Mutating a minibinder against a protein tyrosine phosphatase

The target is a protein tyrosine phosphatase: MPVRICFVCLGNICRSPTAEATMRRLLEAEQLTALVQIDSAGTGDWHVGHPPDRRAREAGSRRGLDVRGPARRVTTEDFDYFDYLIVMDHSNLADLRELAPHEEAHGKIQLLRDFDPHSPQDAEVPDPYYGEGDGFETVLDICEAACRGLLQHIRERHRL

The starting binder is: GKRTPADEARFQRLMKWFEKEARKYLKKQGYSEGKFERFMEHMNRQLRGYFYANKDKMTDEEFKEVMLTPGD

Predicted structure:
Amino acid sequence: MPVRICFVCLGNICRSPTAEATMRRLLEAEQLTALVQIDSAGTGDWHVGHPPDRRAREAGSRRGLDVRGPARRVTTEDFDYFDYLIVMDHSNLADLRELAPHEEAHGKIQLLRDFDPHSPQDAEVPDPYYGEGDGFETVLDICEAACRGLLQHIRERHRL
Amino acid sequence: GKRTPADEARFQRLMKWFEKEARKYLKKQGYSEGKFERFMEHMNRQLRGYFYANKDKMTDEEFKEVMLTPGD
């Protein structure tokens, strides 16, 4: 059975697709794509059906990443399907705890940056949507560091 | 520019308009009151920075168009 991971943010057009693309590249580099499956989703539905933000796609492309969509809303079924629901900020965390079908599912919800050993505790991935142009590069830097830590955690816990 | 009481009043009027629009849409999408409050807190933080960075070069209508495309 593969380990299944879903990255979750508000709109599923900037942060979570970037995290997904970053993780995909790491899994490919370590030949783990058959053992670890990934997806992304949003807590809101404003952007459902749309591709990732062009700025996120362009910033990702400059690093060789394919940031892809379309955006979808997270559902209660995702709690059964995925082993990990990795959120970008505390608002995402609260939204997923409210959506969760039962209390045991709360344990599947974790902040992305909790996997970065060099981040402060409870650190968030900032929403770049309304910010200045380098916010998308900041998200990429954060995802690189945190996804490497997540991959190490997955390999250790699941003996991959 | 400087942050004045008039600028803050303008921002608050824009946010009041946005709250009314967002409540209509998100109520149809089944948002709980708690989820709506978290959404509005997030948007207030994001849009405040955006407003003050652009207040001297954007009209209210231009701000409203940007606000109708919520964050990521």

All structures and effects on binding here are computed predictions, not measurements.

1. Problem: The binder's Arg38 forms salt bridges with target Asp95 and Glu98, and its Phe39 rests on target Leu10. Is Arg38→Lys + Phe39→Leu predicted to be enhancing, neutral or detrimental for affinity? Solution: Strongly detrimental. The model finds no reliable placement for the binder. The shorter side chains may fail to reach their partners, though neither can be blamed alone. The starting design remains the running best.

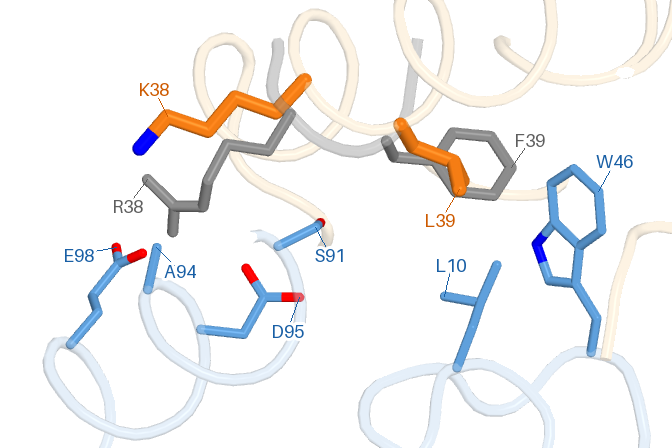
Arg38→Lys + Phe39→Leu near target Leu10, Asp95 and Glu98, with old side chains gray, new ones orange and target residues blue. Dashes in these pictures mark polar contacts in a single prediction; some don't hold up in repeat predictions, and the text doesn't count them.

2. Problem: In the binder's tail, the Gly71 backbone hydrogen-bonds to target His47. Is the Gly71→Asn variant a weaker or stronger partner? Solution: Weaker, the prediction suggests. Its backbone now bonds to target Tyr129, while binder Thr69 and Pro70 lose backbone bonds to target Tyr130 and His47. Asparagine probably shifts the tail out of register.

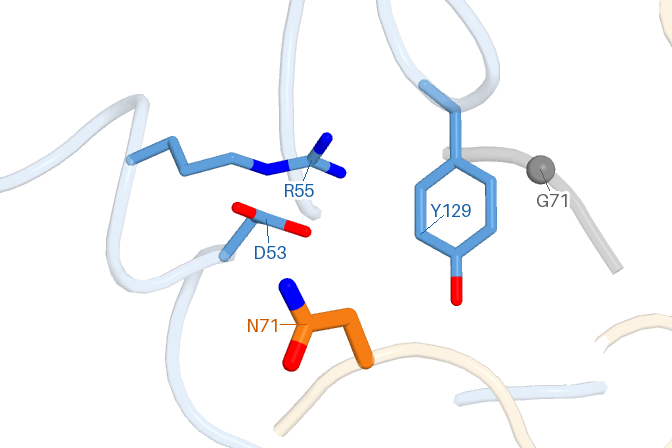
Gly71→Asn, with the old binder laid onto the new pose, near target Asp53, Arg55 and Tyr129.

3. Problem: Binder Leu26, in helix 1, lies against target Trp46, and binder Arg38, in helix 2, pairs with target Asp95 and Glu98. Is Leu26→Tyr + Arg38→His likely to gain or lose affinity? Solution: It is predicted to lose a great deal, and no trustworthy complex emerges. Histidine, short and mostly uncharged, probably cannot maintain the salt bridges, although the bulkier tyrosine may also interfere.

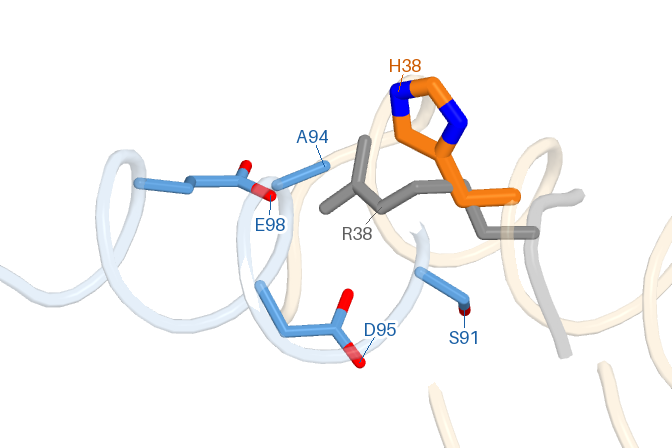
Arg38→His beside target Ser91, Ala94, Asp95 and Glu98.

4. Problem: Binder Gln29, in helix 1, touches target Asp45 and bonds through its backbone to target Arg73; binder Ala53, in helix 2, has no lasting contact. How would you classify Gln29→Lys + Ala53→Arg? Solution: Enhancing, by prediction. Lys29 forms a salt bridge with target Asp45, while Arg53 bonds to the backbone of target Tyr130 and lies along Gly131 and Glu132. Positive charges plausibly suit these acidic loops, but either mutation could supply the gain. Both enter the running best.

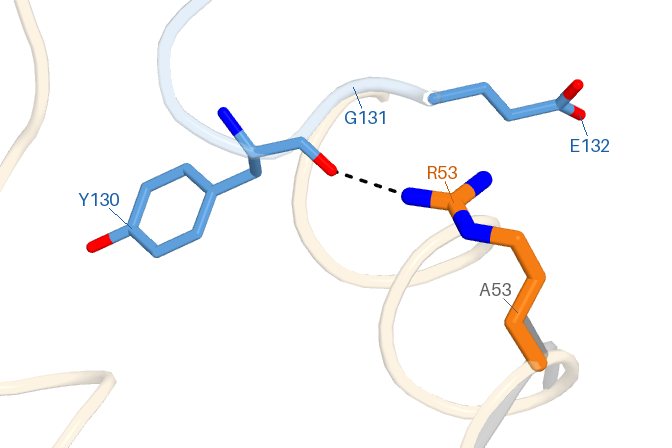
Ala53→Arg beside target Tyr130, Gly131 and Glu132.

5. Problem: Binder Leu26 now only grazes target Trp46, and binder Arg53 holds the target's Tyr130 loop. Does Leu26→Pro + Arg53→Phe make a weaker or stronger partner? Solution: Weaker, as modelled. Pro26 makes no stable contact, and Phe53 touches target Glu132 without the hydrogen bond to Tyr130. That loss may matter, as may proline's tendency to disrupt a helix.

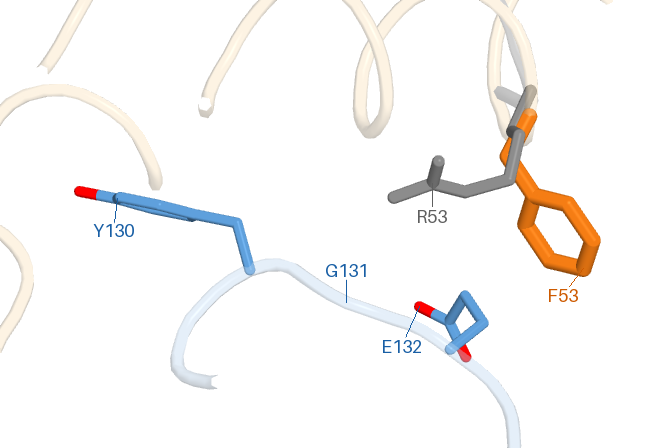
Arg53→Phe beside target Tyr130, Gly131 and Glu132.

6. Problem: Leu47 and Tyr50, on binder helix 2, both press against target Tyr130. Should Leu47→Ala + Tyr50→Arg gain or lose affinity? Solution: A large loss is predicted, with no dependable binding arrangement. Shrinking one side chain and charging the other probably dismantles the hydrophobic cradle for the target's ring.

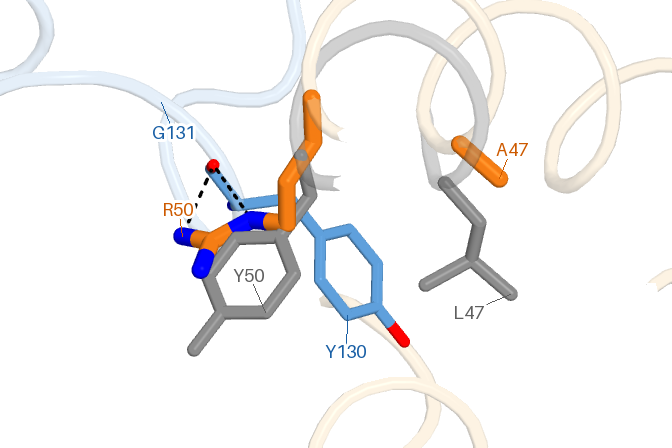
Leu47→Ala + Tyr50→Arg near target Tyr130 and Gly131.

7. Problem: On binder helix 2, Lys35 contacts target Asp95, while Gln46 bonds to the backbone of target Asp127 and touches Tyr130. Is Lys35→Phe + Gln46→Asn enhancing, neutral or detrimental? Solution: Enhancing, the model predicts. Phe35 reaches target Thr43 and Trp46 as well as Asp95, whereas Asn46 only brushes its partners. The added aromatic packing is a plausible cause, though this trial does not isolate it. Both mutations join the running best.

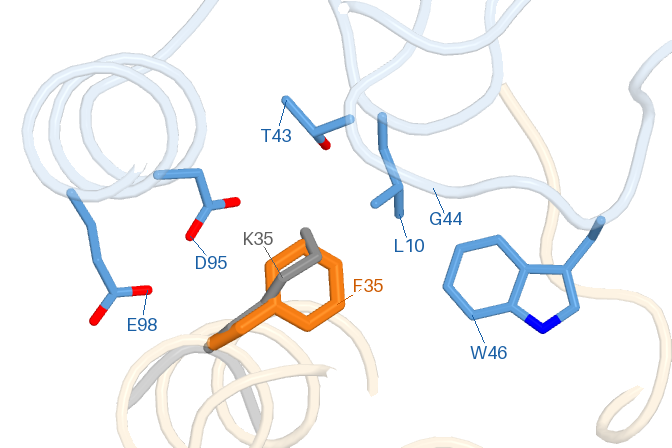
Lys35→Phe among target Thr43, Trp46 and Asp95.

8. Problem: Binder Arg38 lies along target Ser91 and Ala94 and pairs with Asp95 and Glu98. Is the Arg38→Leu variant a weaker or stronger partner? Solution: Much weaker, by prediction. Leu38 scarcely meets that target helix, the salt bridges vanish, and binder Phe35 leaves target Trp46. This lone mutation suggests that the acidic patch needs arginine's reach and charge, consistent with trials 1 and 3.

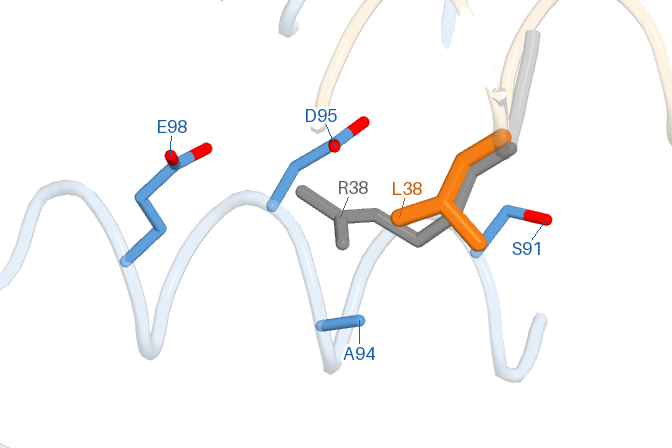
Arg38→Leu beside target Ser91, Ala94, Asp95 and Glu98.

9. Problem: Lys24, in binder helix 1, has no persistent target contact. Is Lys24→Glu likely to gain or lose affinity? Solution: Likely neither; predicted affinity holds. Glu24 also stays clear of the target, which probably explains why reversing the charge matters so little. The running best keeps lysine.

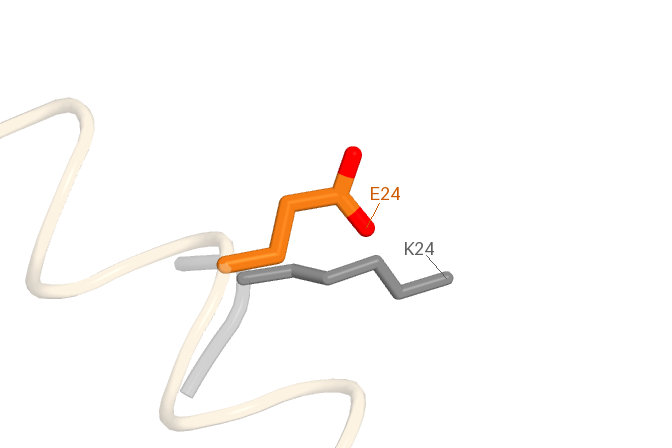
Lys24→Glu, with no target residue close enough to draw.

10. Problem: Met67, in binder helix 3, lightly touches target Tyr130. How would you classify Met67→Val? Solution: Neutral, as computed. Valine makes similarly faint contact, so neither side chain seems to contribute much here. Methionine stays.

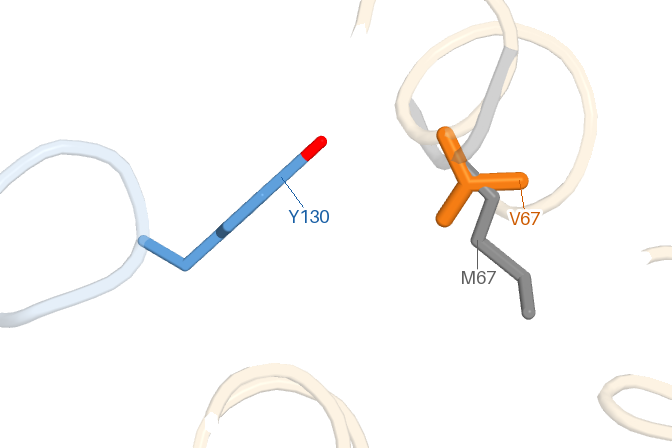
Met67→Val beside target Tyr130.

11. Problem: Binder Gly71 now skims target residues including His47, Tyr129 and Tyr130. Does Gly71→Pro give a weaker or stronger partner? Solution: Apparently neither, in the model. Pro71 gains backbone bonds to target Trp46 and His47 and rests against Tyr129 and Tyr130, but binder Tyr25 loses its contact with target Trp46. Gains and losses may cancel, and glycine is retained.

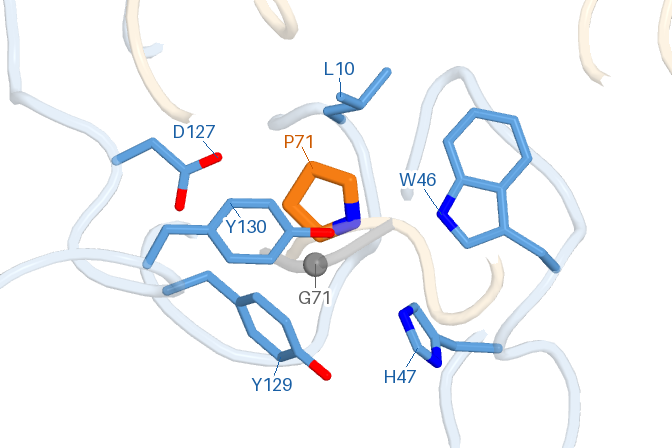
Gly71→Pro among target Trp46, His47, Tyr129 and Tyr130.

12. Problem: Ser32, in a binder loop, hydrogen-bonds to target Glu98, and binder Phe35 sits against target Thr43, Trp46 and Asp95. Should Ser32→Arg + Phe35→Leu gain or lose affinity? Solution: It is expected to lose heavily. Arg32 adds a salt bridge to Glu98, but Leu35 retains only Asp95. The lost ring packing may outweigh the new charge pair, although the arginine could itself be unfavorable.

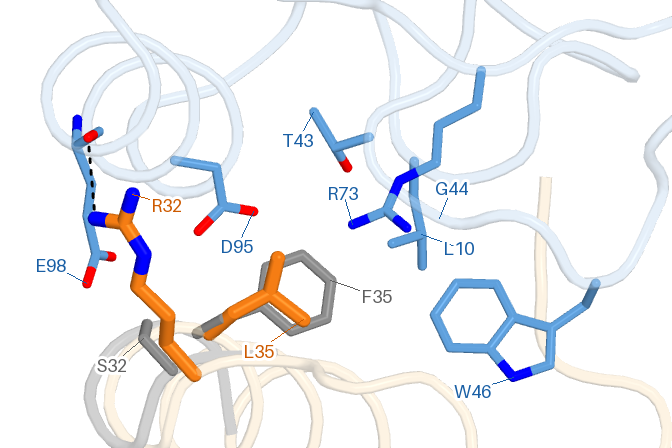
Ser32→Arg + Phe35→Leu near target Thr43, Trp46, Asp95 and Glu98.

13. Problem: His42, on binder helix 2, hydrogen-bonds to target Asp127, and the backbone of binder Thr69 bonds to target Tyr129. Is His42→Arg + Thr69→Glu enhancing, neutral or detrimental? Solution: Detrimental, by prediction. Arg42 forms salt bridges with target Asp89 and Asp127 but approaches the target's positive Arg15, while Glu69 keeps the backbone bond. Repulsion from Arg15 may be responsible, or the new glutamate may fit poorly.

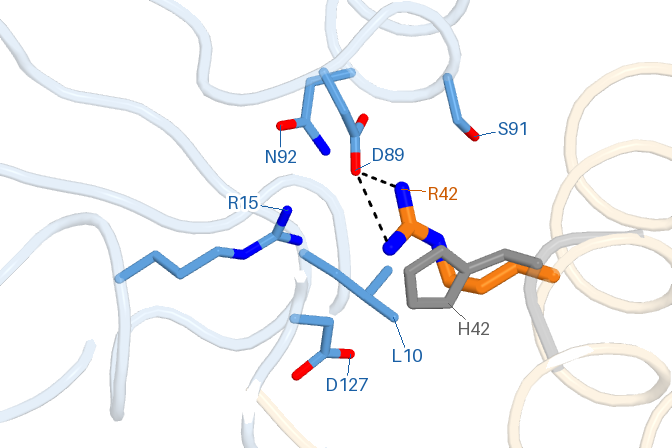
His42→Arg among target Arg15, Asp89 and Asp127.

14. Problem: Binder Phe35 contacts target Thr43, Trp46 and Asp95, and binder Tyr50 leans on target Tyr130. Is the Phe35→Asn + Tyr50→Trp variant a weaker or stronger partner? Solution: Weaker, the model suggests. Asn35 hydrogen-bonds to Asp95 but gives up the packing, while Trp50 still meets Tyr130. As in trial 12, suspicion falls on the missing phenyl ring, without clearing the accompanying mutation.

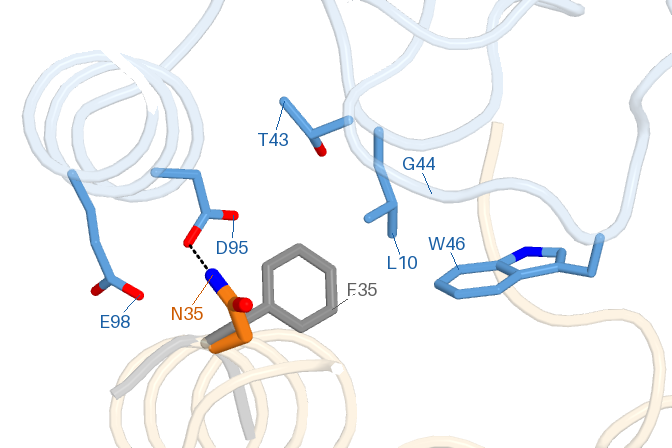
Phe35→Asn among target Thr43, Trp46 and Asp95.

15. Problem: Binder Ser32 bonds to target Glu98, and binder Leu47 supports target Tyr130. Is Ser32→His + Leu47→Ala likely to gain or lose affinity? Solution: A loss is predicted. His32 preserves the bond to Glu98, but Ala47 hardly reaches Tyr130. Thinner hydrophobic packing is the likelier cause, echoing trial 6, though neither trial tests alanine alone.

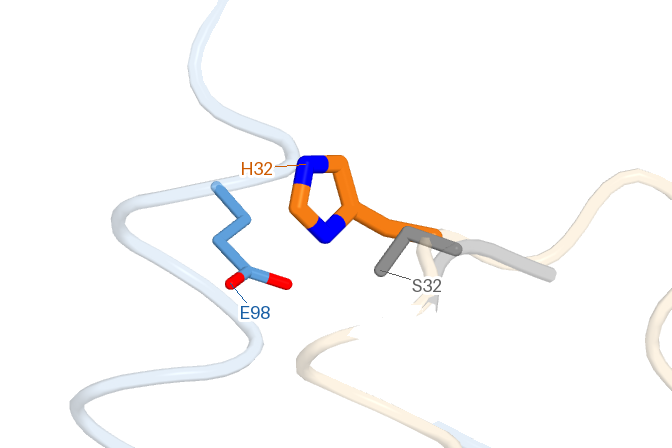
Ser32→His beside target Glu98.

16. Problem: Binder Asn46 grazes target Asp127 and Tyr130, and binder Thr69, in helix 3, bonds through its backbone to target Tyr129. How would you classify Asn46→Gln + Thr69→Ser? Solution: Neutral, as predicted. Gln46 settles against Asp127, and Ser69 keeps the backbone bond. Restoring glutamine with so little effect hints that binder Phe35 drives the gain in trial 7. The running best is unchanged.

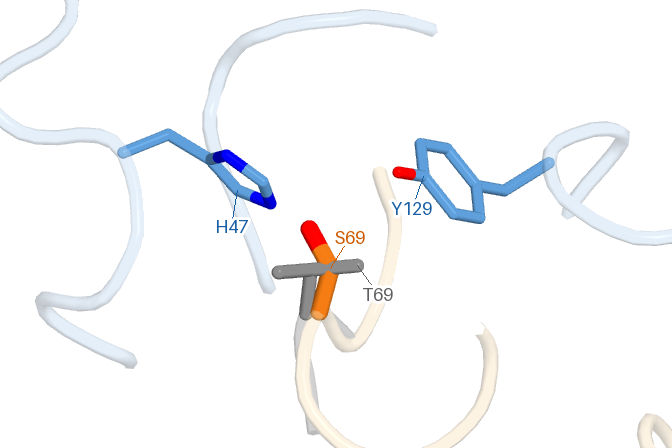
Thr69→Ser near target His47 and Tyr129.

17. Problem: Pro70, in the binder's tail, rests on target Trp46 and makes a backbone bond to target His47. Does Pro70→Gly make a weaker or stronger partner? Solution: Stronger, according to the model. The Gly70 backbone bonds to target Trp46 and Tyr130. Binder Val66 and Met67 gain backbone bonds to Tyr130, and binder Thr69 moves its backbone bond from target Tyr129 to His47. Although binder Asp72 loses some bonds, glycine's flexibility probably lets the tail settle more favorably. The mutation enters the running best.

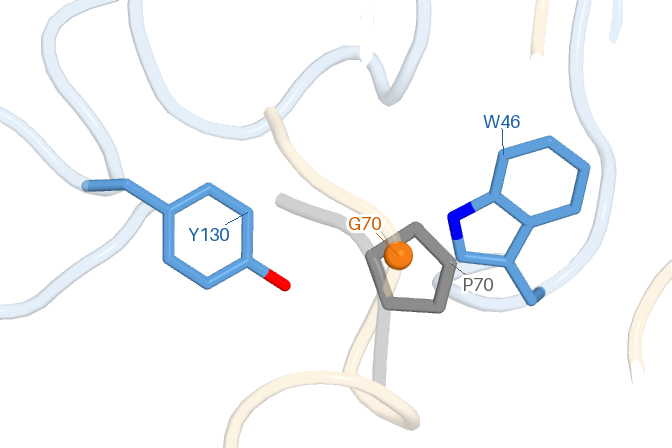
Pro70→Gly near target Trp46 and Tyr130.

18. Problem: Gly49, in binder helix 2, has no regular target contact, and the backbone of binder Met67 now bonds to target Tyr130. Should Gly49→Lys + Met67→Leu gain or lose affinity? Solution: It is predicted to lose affinity. Lys49 finds no partner and Leu67 keeps the bond, while binder Asn46 slips off Tyr130. These small contact changes do not clearly explain the result.

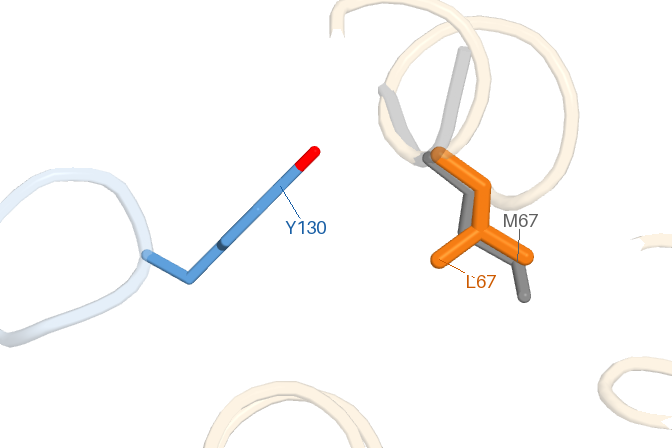
Met67→Leu beside target Tyr130.

The best design overall comes from trial 17 and carries Gln29→Lys + Lys35→Phe + Gln46→Asn + Ala53→Arg + Pro70→Gly. It is predicted to be a far better partner than the start, with a confidently modelled interface.

Its sequence is: GKRTPADEARFQRLMKWFEKEARKYLKKKGYSEGFFERFMEHMNRNLRGYFYRNKDKMTDEEFKEVMLTGGD

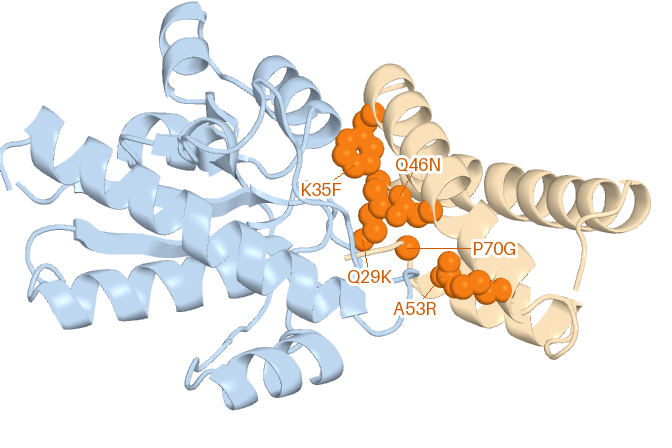
The final complex, with the target pale blue, the binder pale orange and side chains that differ from the start as orange spheres.

What, then, does this target want? On binder helix 2, the predictions favor arginine at 38 to pair with target Asp95 and Glu98, and a phenyl ring at 35 against target Thr43 and Trp46, beside binder Phe39. They favor hydrophobic bulk around target Tyr130, supplied by binder Met43, Leu47, Tyr50 and Val66. Positive side chains at binder 29 and 53, tested together, suit the loops bearing target Asp45 and Glu132.

In the tail, the predictions favor glycine at 70, with backbone bonds to target Trp46 and Tyr130. Binder Asp72 nestles against target Gly11 through Arg15 and forms a salt bridge with that arginine, although no trial tests its importance. Binder positions 24, 46, 67 and 69 tolerate some substitutions.

The predictions argue against replacing binder Arg38 or putting asparagine at 71. With less certainty, because the mutations come in pairs, they also discourage removing the ring at 35, shrinking Leu47, placing proline in helix 1, and trading binder His42 for an arginine close to target Arg15.